The starting design is a 64-residue helical minibinder that sits against loops, strands and a helical stretch of its target, a bacterial lipid/polyisoprenoid-binding YceI-like domain-containing protein.

Target sequence: MLALVALLLCAPPAGQLLDLRKGTLTYTVVHRLHEVRATSQQVEGRALAQPDGTVKVQVRVRVATFDSGNSNRDEHMREATHEQSHPYAEVKGTMSGVTVPLQQPLETTLHGTVELNGEKQAQDVAVKLQPAGGGVRATFAFPLSLEAFKVERPQLLFIKIDDRAVISGDLRFETAR

Starting binder: MSEAEKEFKKTPYSFDEVLEMLAKWLNITEKLRKALKEFYEKNAKNGRVTGKKILAHLEEFFKQ

The two are predicted to dock like this:
Amino acid sequence: MLALVALLLCAPPAGQLLDLRKGTLTYTVVHRLHEVRATSQQVEGRALAQPDGTVKVQVRVRVATFDSGNSNRDEHMREATHEQSHPYAEVKGTMSGVTVPLQQPLETTLHGTVELNGEKQAQDVAVKLQPAGGGVRATFAFPLSLEAFKVERPQLLFIKIDDRAVISGDLRFETAR
Amino acid sequence: MSEAEKEFKKTPYSFDEVLEMLAKWLNITEKLRKALKEFYEKNAKNGRVTGKKILAHLEEFFKQ
């Protein structure tokens, strides 16, 4: 009895791994004449929820998977982000005060780093977490500066898009097996 | 205002030239094509309209 218990308790408690199972990411940019939305449904991610309520998150998306409904526009955005050399946009960060399994809705902040075009910027992201079928649904929106990531802003009729892009998402995470 | 934008605004463009520039960024709907065609019929001189007038028209079109 005691030997069996000692053997089973040699390893410290591990965190709970969650995998992104379904989700969308959208960027929205504005030109003087027109607003552009581009969406990807090929988002990858993983979260590690620790017993102390800390959650470490990594989410990434291939830039090539964003679809704005116009192939020339999507090509311009791939070129501006140097997609051949930097195929992913990524966020890594930490949330606190999160218990998994999530029992009720929670609003919190992801303290993260965004990487785009090979550039990294610190970013706090307000995140709404909701229980969803044994997992967690995360929704959020935050602005970023294209110039801060050294993204050359595409132009139409010789007028560049605004520097501010809005990133929004709706992501479903579930416990890994 | 950039020097490129200033030069665009004073330069006259044909209907086909403007449509080609727009198609690089926008999906050209039949509504947009028709509105731009009617604008050219009313405003063009020798088949051309300045970028300044084109921008003003497009700003009005997209507000609706």

The binder's second helix sets W25 among the target's V36, R73, P154, L156 and I161. Its first helix lies along the target's L157, F158 and I159, and its fourth covers the target's L33. Nothing here is measured: the structures and all changes in binding are computed predictions. Each variant makes one substitution in the running best, initially the starting binder.

Problem: Binder L58, in the fourth helix, rests against the target's L33. What does L to Y at position 58 do?

Solution: The variant ranks lower. It has no reliable placement on the target, so its contacts are unknown; tyrosine may be too bulky here.

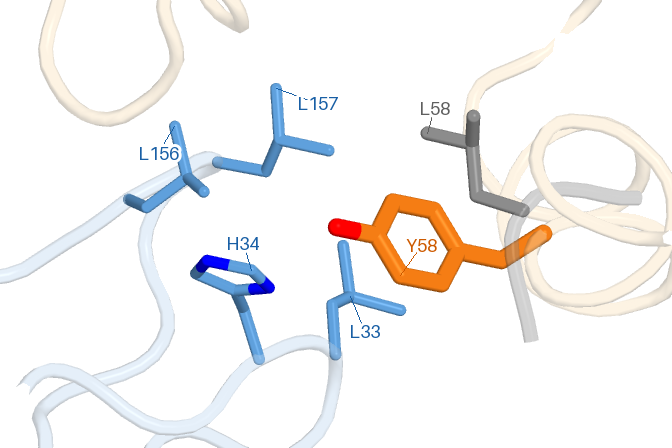
L to Y at position 58, overlaid on the earlier pose, with the old side chain gray, the new one orange and target L33, H34, L156 and L157 blue. Throughout, dashed lines are the polar contacts of just the one model drawn; the text follows the consensus of the predictions, so the two can differ.

Problem: In the first helix, binder E5 forms a salt bridge with target R32 and touches target I159. How does E to D at position 5 fare?

Solution: It is predicted to diminish binding, and the pose is uncertain. Aspartate keeps the charge but perhaps lacks the reach.

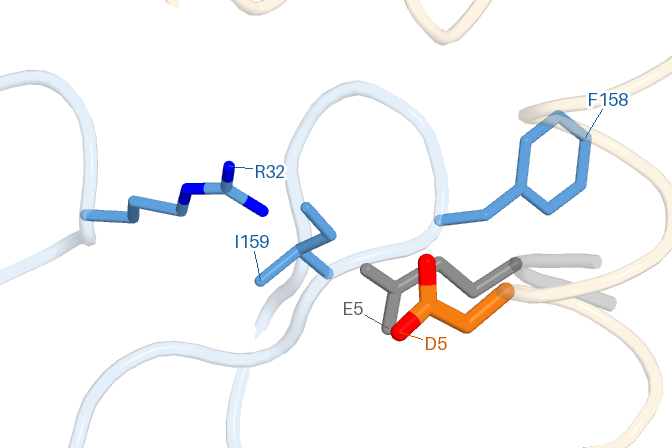
E to D at position 5, beside target R32, F158 and I159.

Problem: Binder W25 has largely nonpolar partners, plus a backbone hydrogen bond to target R73. What follows from W to K at position 25?

Solution: This variant ranks far lower, with no dependable pose. A flexible, charged lysine probably cannot replace a broad ring in hydrophobic surroundings.

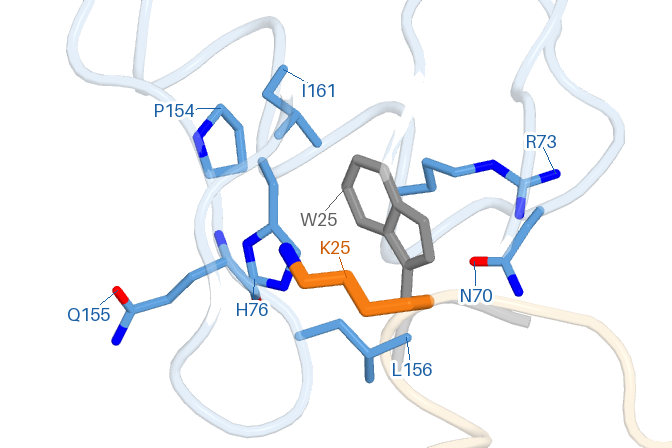
W to K at position 25, overlaid on the earlier pose, with target R73, P154, L156 and I161.

Problem: The binder's loop residue N27 hydrogen-bonds to target N70 and the backbone of target G69. What about N to A at position 27?

Solution: Predicted binding diminishes. The new arrangement is unclear, but alanine's methyl group cannot form hydrogen bonds, a plausible cause.

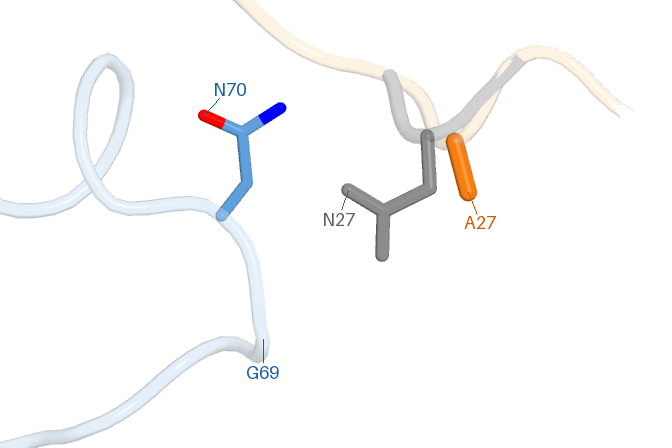
N to A at position 27, near target G69 and N70.

Problem: Binder K24, in the second helix, only grazes the target's N72 and H76. Where does K to H at position 24 rank?

Solution: It ranks lower and cannot be placed reliably. Lysine's faint contacts do not explain why.

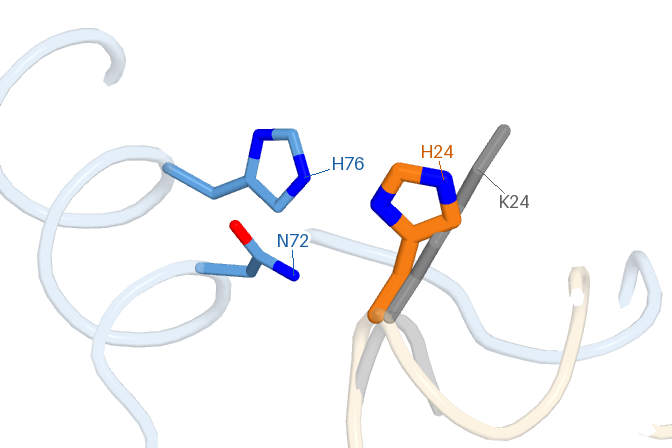
K to H at position 24, with target N72 and H76.

Problem: From a loop, binder Y13 brushes target F158. What happens with Y to F at position 13?

Solution: Removing the hydroxyl is expected to diminish binding. No trustworthy pose emerges, and the contacts offer no reason.

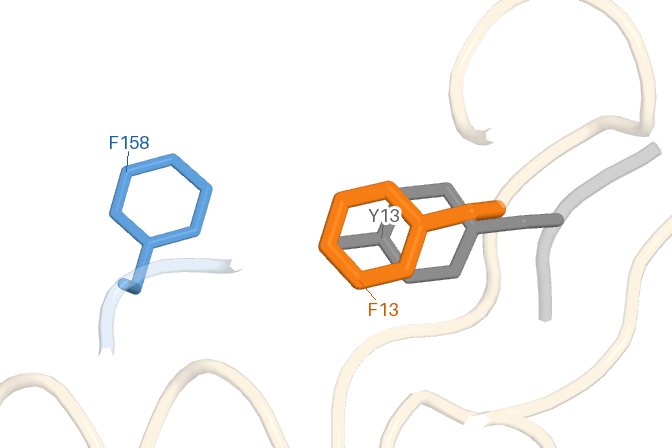
Y to F at position 13, beside target F158.

Problem: Binder W25 lies against the target's V36, L156 and I161, among others. How does W to L at position 25 compare?

Solution: Leucine ranks lower, its placement unresolved. Though hydrophobic, it is probably too small to span tryptophan's partners.

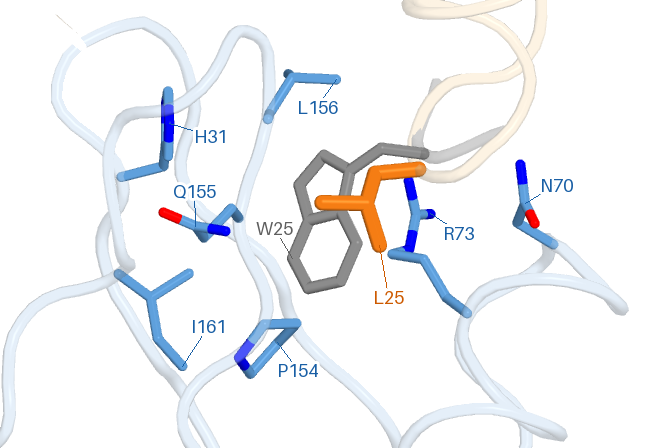
W to L at position 25, among target H31, R73, P154, L156 and I161.

Problem: The running best is still the starting design, its K24 just reaching target N72 and H76. What does K to Q at position 24 do?

Solution: It is predicted to boost binding and becomes the running best. Q24 hydrogen-bonds to target H76 through both backbone and side chain, suggesting that a neutral amide suits this histidine. In this design, binder W25 also hydrogen-bonds to target H34 and touches target H34, H76 and M77.

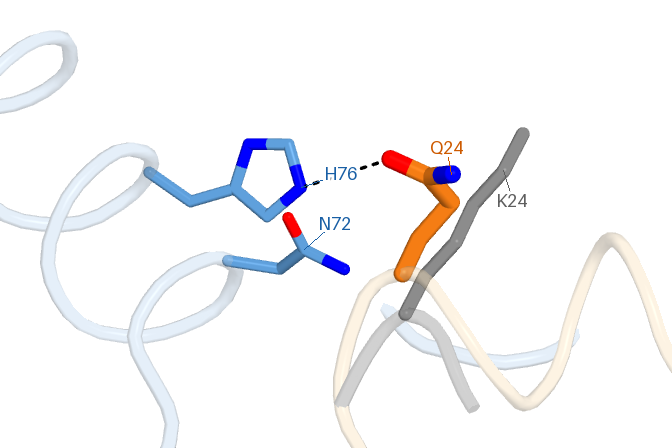
K to Q at position 24, with target N72 and H76.

Problem: With Q24 carried forward, binder E5 still pairs with target R32 and touches target I159. What comes of E to M at position 5?

Solution: The variant ranks far lower and lacks a credible pose. Methionine has length but no charge, so the missing salt bridge is a likely cause.

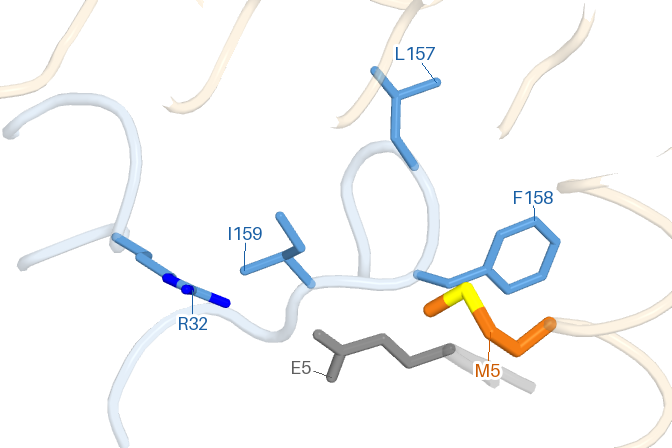
E to M at position 5, near target R32, L157, F158 and I159.

Problem: Binder W25 now adds target H34, H76 and M77 to its original partners. How does W to F at position 25 fare?

Solution: Phenylalanine ranks lower. On the target it keeps V36, R73, L156 and I161 and gains H31, but loses H76, M77, P154 and H34, hydrogen bond included. The smaller ring, lacking an NH, seems to fill the site less well.

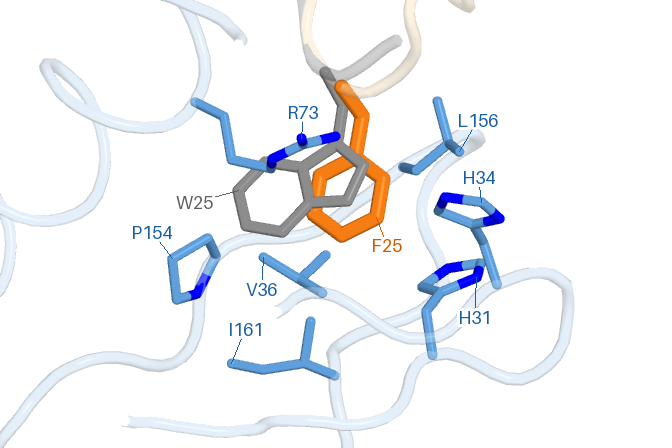
W to F at position 25, among target H31, H34, V36, R73 and L156.

Problem: With binder Q24 present and W25 making those broader contacts, what does W to L at position 25 do?

Solution: Predicted binding diminishes sharply, and the pose is doubtful. Again, hydrophobic character without tryptophan's size appears insufficient.

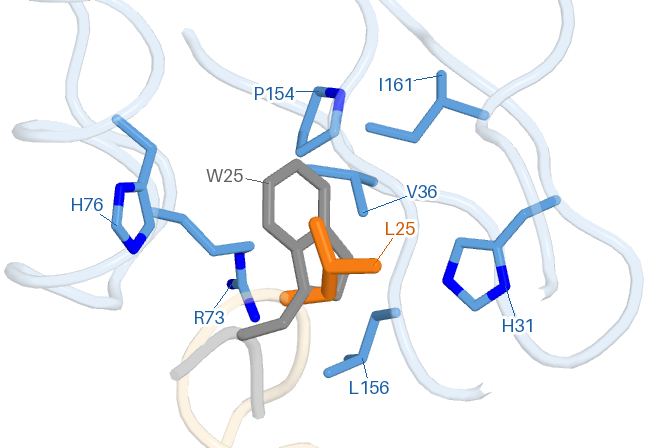
W to L at position 25, among target V36, R73, H76, L156 and I161.

Problem: Binder F62, in the fourth helix, leans on target L33. What follows from F to N at position 62?

Solution: The result ranks lower. N62 hydrogen-bonds to the backbone of target L33, but neither it nor binder E59 now packs against that leucine. The bond apparently does not repay the lost nonpolar contact.

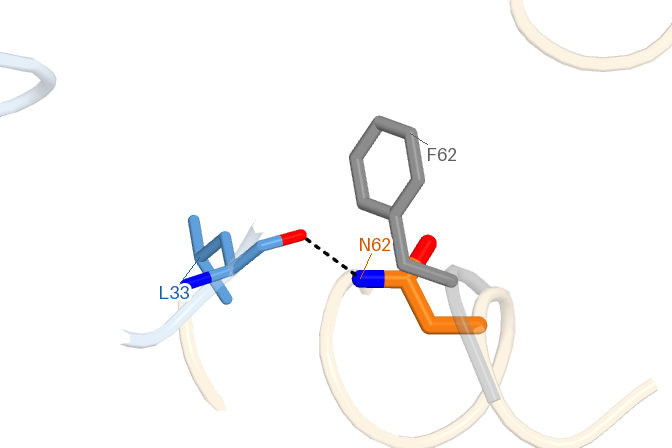
F to N at position 62, beside target L33.

Problem: Binder E5 retains its contacts with target R32 and I159. Where does E to W at position 5 rank?

Solution: It ranks far lower. W5 touches target I159, but the salt bridge is gone, and binder K9 no longer sits near the like-charged target R32. Any relief from repulsion seems outweighed by losing the bridge.

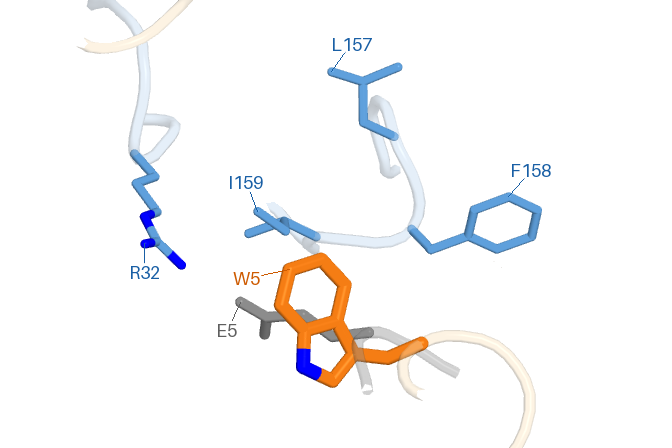
E to W at position 5, near target R32, L157, F158 and I159.

Problem: The binder's loop residue L26 contacts target H34 and L156, and its backbone hydrogen-bonds to target N70. What about L to T at position 26?

Solution: This variant ranks higher and becomes the running best. T26 touches and hydrogen-bonds to target H34, giving up leucine's other contacts. Binder W25 trades target H76 for V29, and binder F62 gains target H34, while binder L22 and N27 lose target L157 and G69, respectively. The hydroxyl probably suits the histidine, though the wider shifts may contribute.

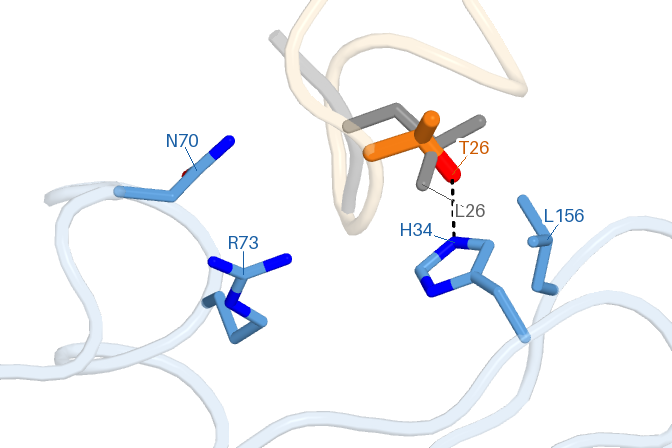
L to T at position 26, with target H34, N70, R73 and L156.

Problem: With T26 carried forward, binder Q24 still hydrogen-bonds to target H76 through backbone and side chain. What does Q to M at position 24 do?

Solution: It is predicted to diminish binding greatly. Only the backbone bond survives, which suggests that the amide matters more than side-chain length.

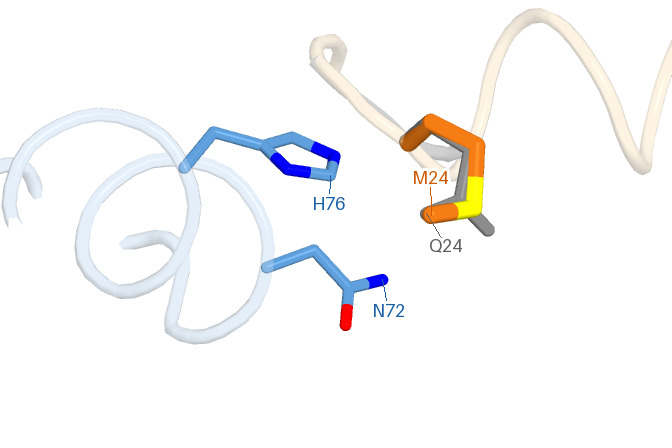
Q to M at position 24, with target N72 and H76.

Problem: In the second helix, binder L22 rests on target L156. How does L to I at position 22 fare?

Solution: The isomer ranks far lower, with no convincing pose. Branching nearer the backbone may disturb the helix or its packing.

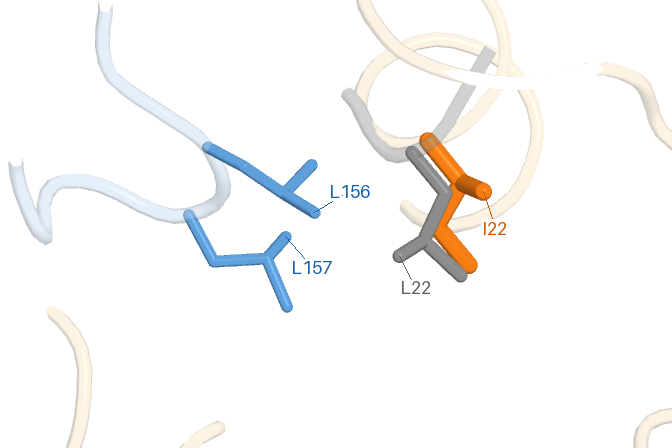
L to I at position 22, beside target L156 and L157.

The best design overall combines K to Q at position 24 with L to T at position 26. It ranks far higher than the start, and its interface is predicted with confidence.

Final binder: MSEAEKEFKKTPYSFDEVLEMLAQWTNITEKLRKALKEFYEKNAKNGRVTGKKILAHLEEFFKQ

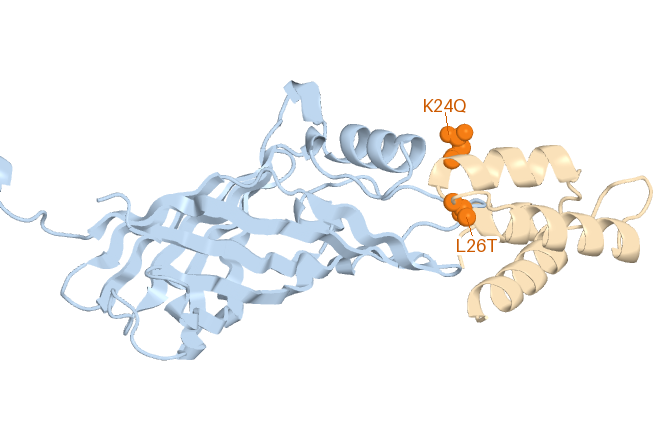
The final complex, with the target pale blue, the binder pale orange and the substituted side chains Q24 and T26 as orange spheres.

The predictions favor a binder with tryptophan at position 25, spread across the target's V29, V36, R73, M77, P154, L156 and I161. Around it they favor neutral hydrogen-bonding side chains: glutamine at 24 for target H76, threonine at 26 for target H34 and asparagine at 27 for target N70. Farther out, they favor glutamate at 5 for target R32, leucine at 22 against target L156, and leucine at 58 and phenylalanine at 62 over target L33.

They argue against shrinking or charging binder position 25, shortening or neutralizing the acid at 5, removing the amide at 24 or 27, and placing tyrosine at 58 or asparagine at 62. Even conservative choices, such as isoleucine at 22 or phenylalanine at 13, are predicted to diminish binding.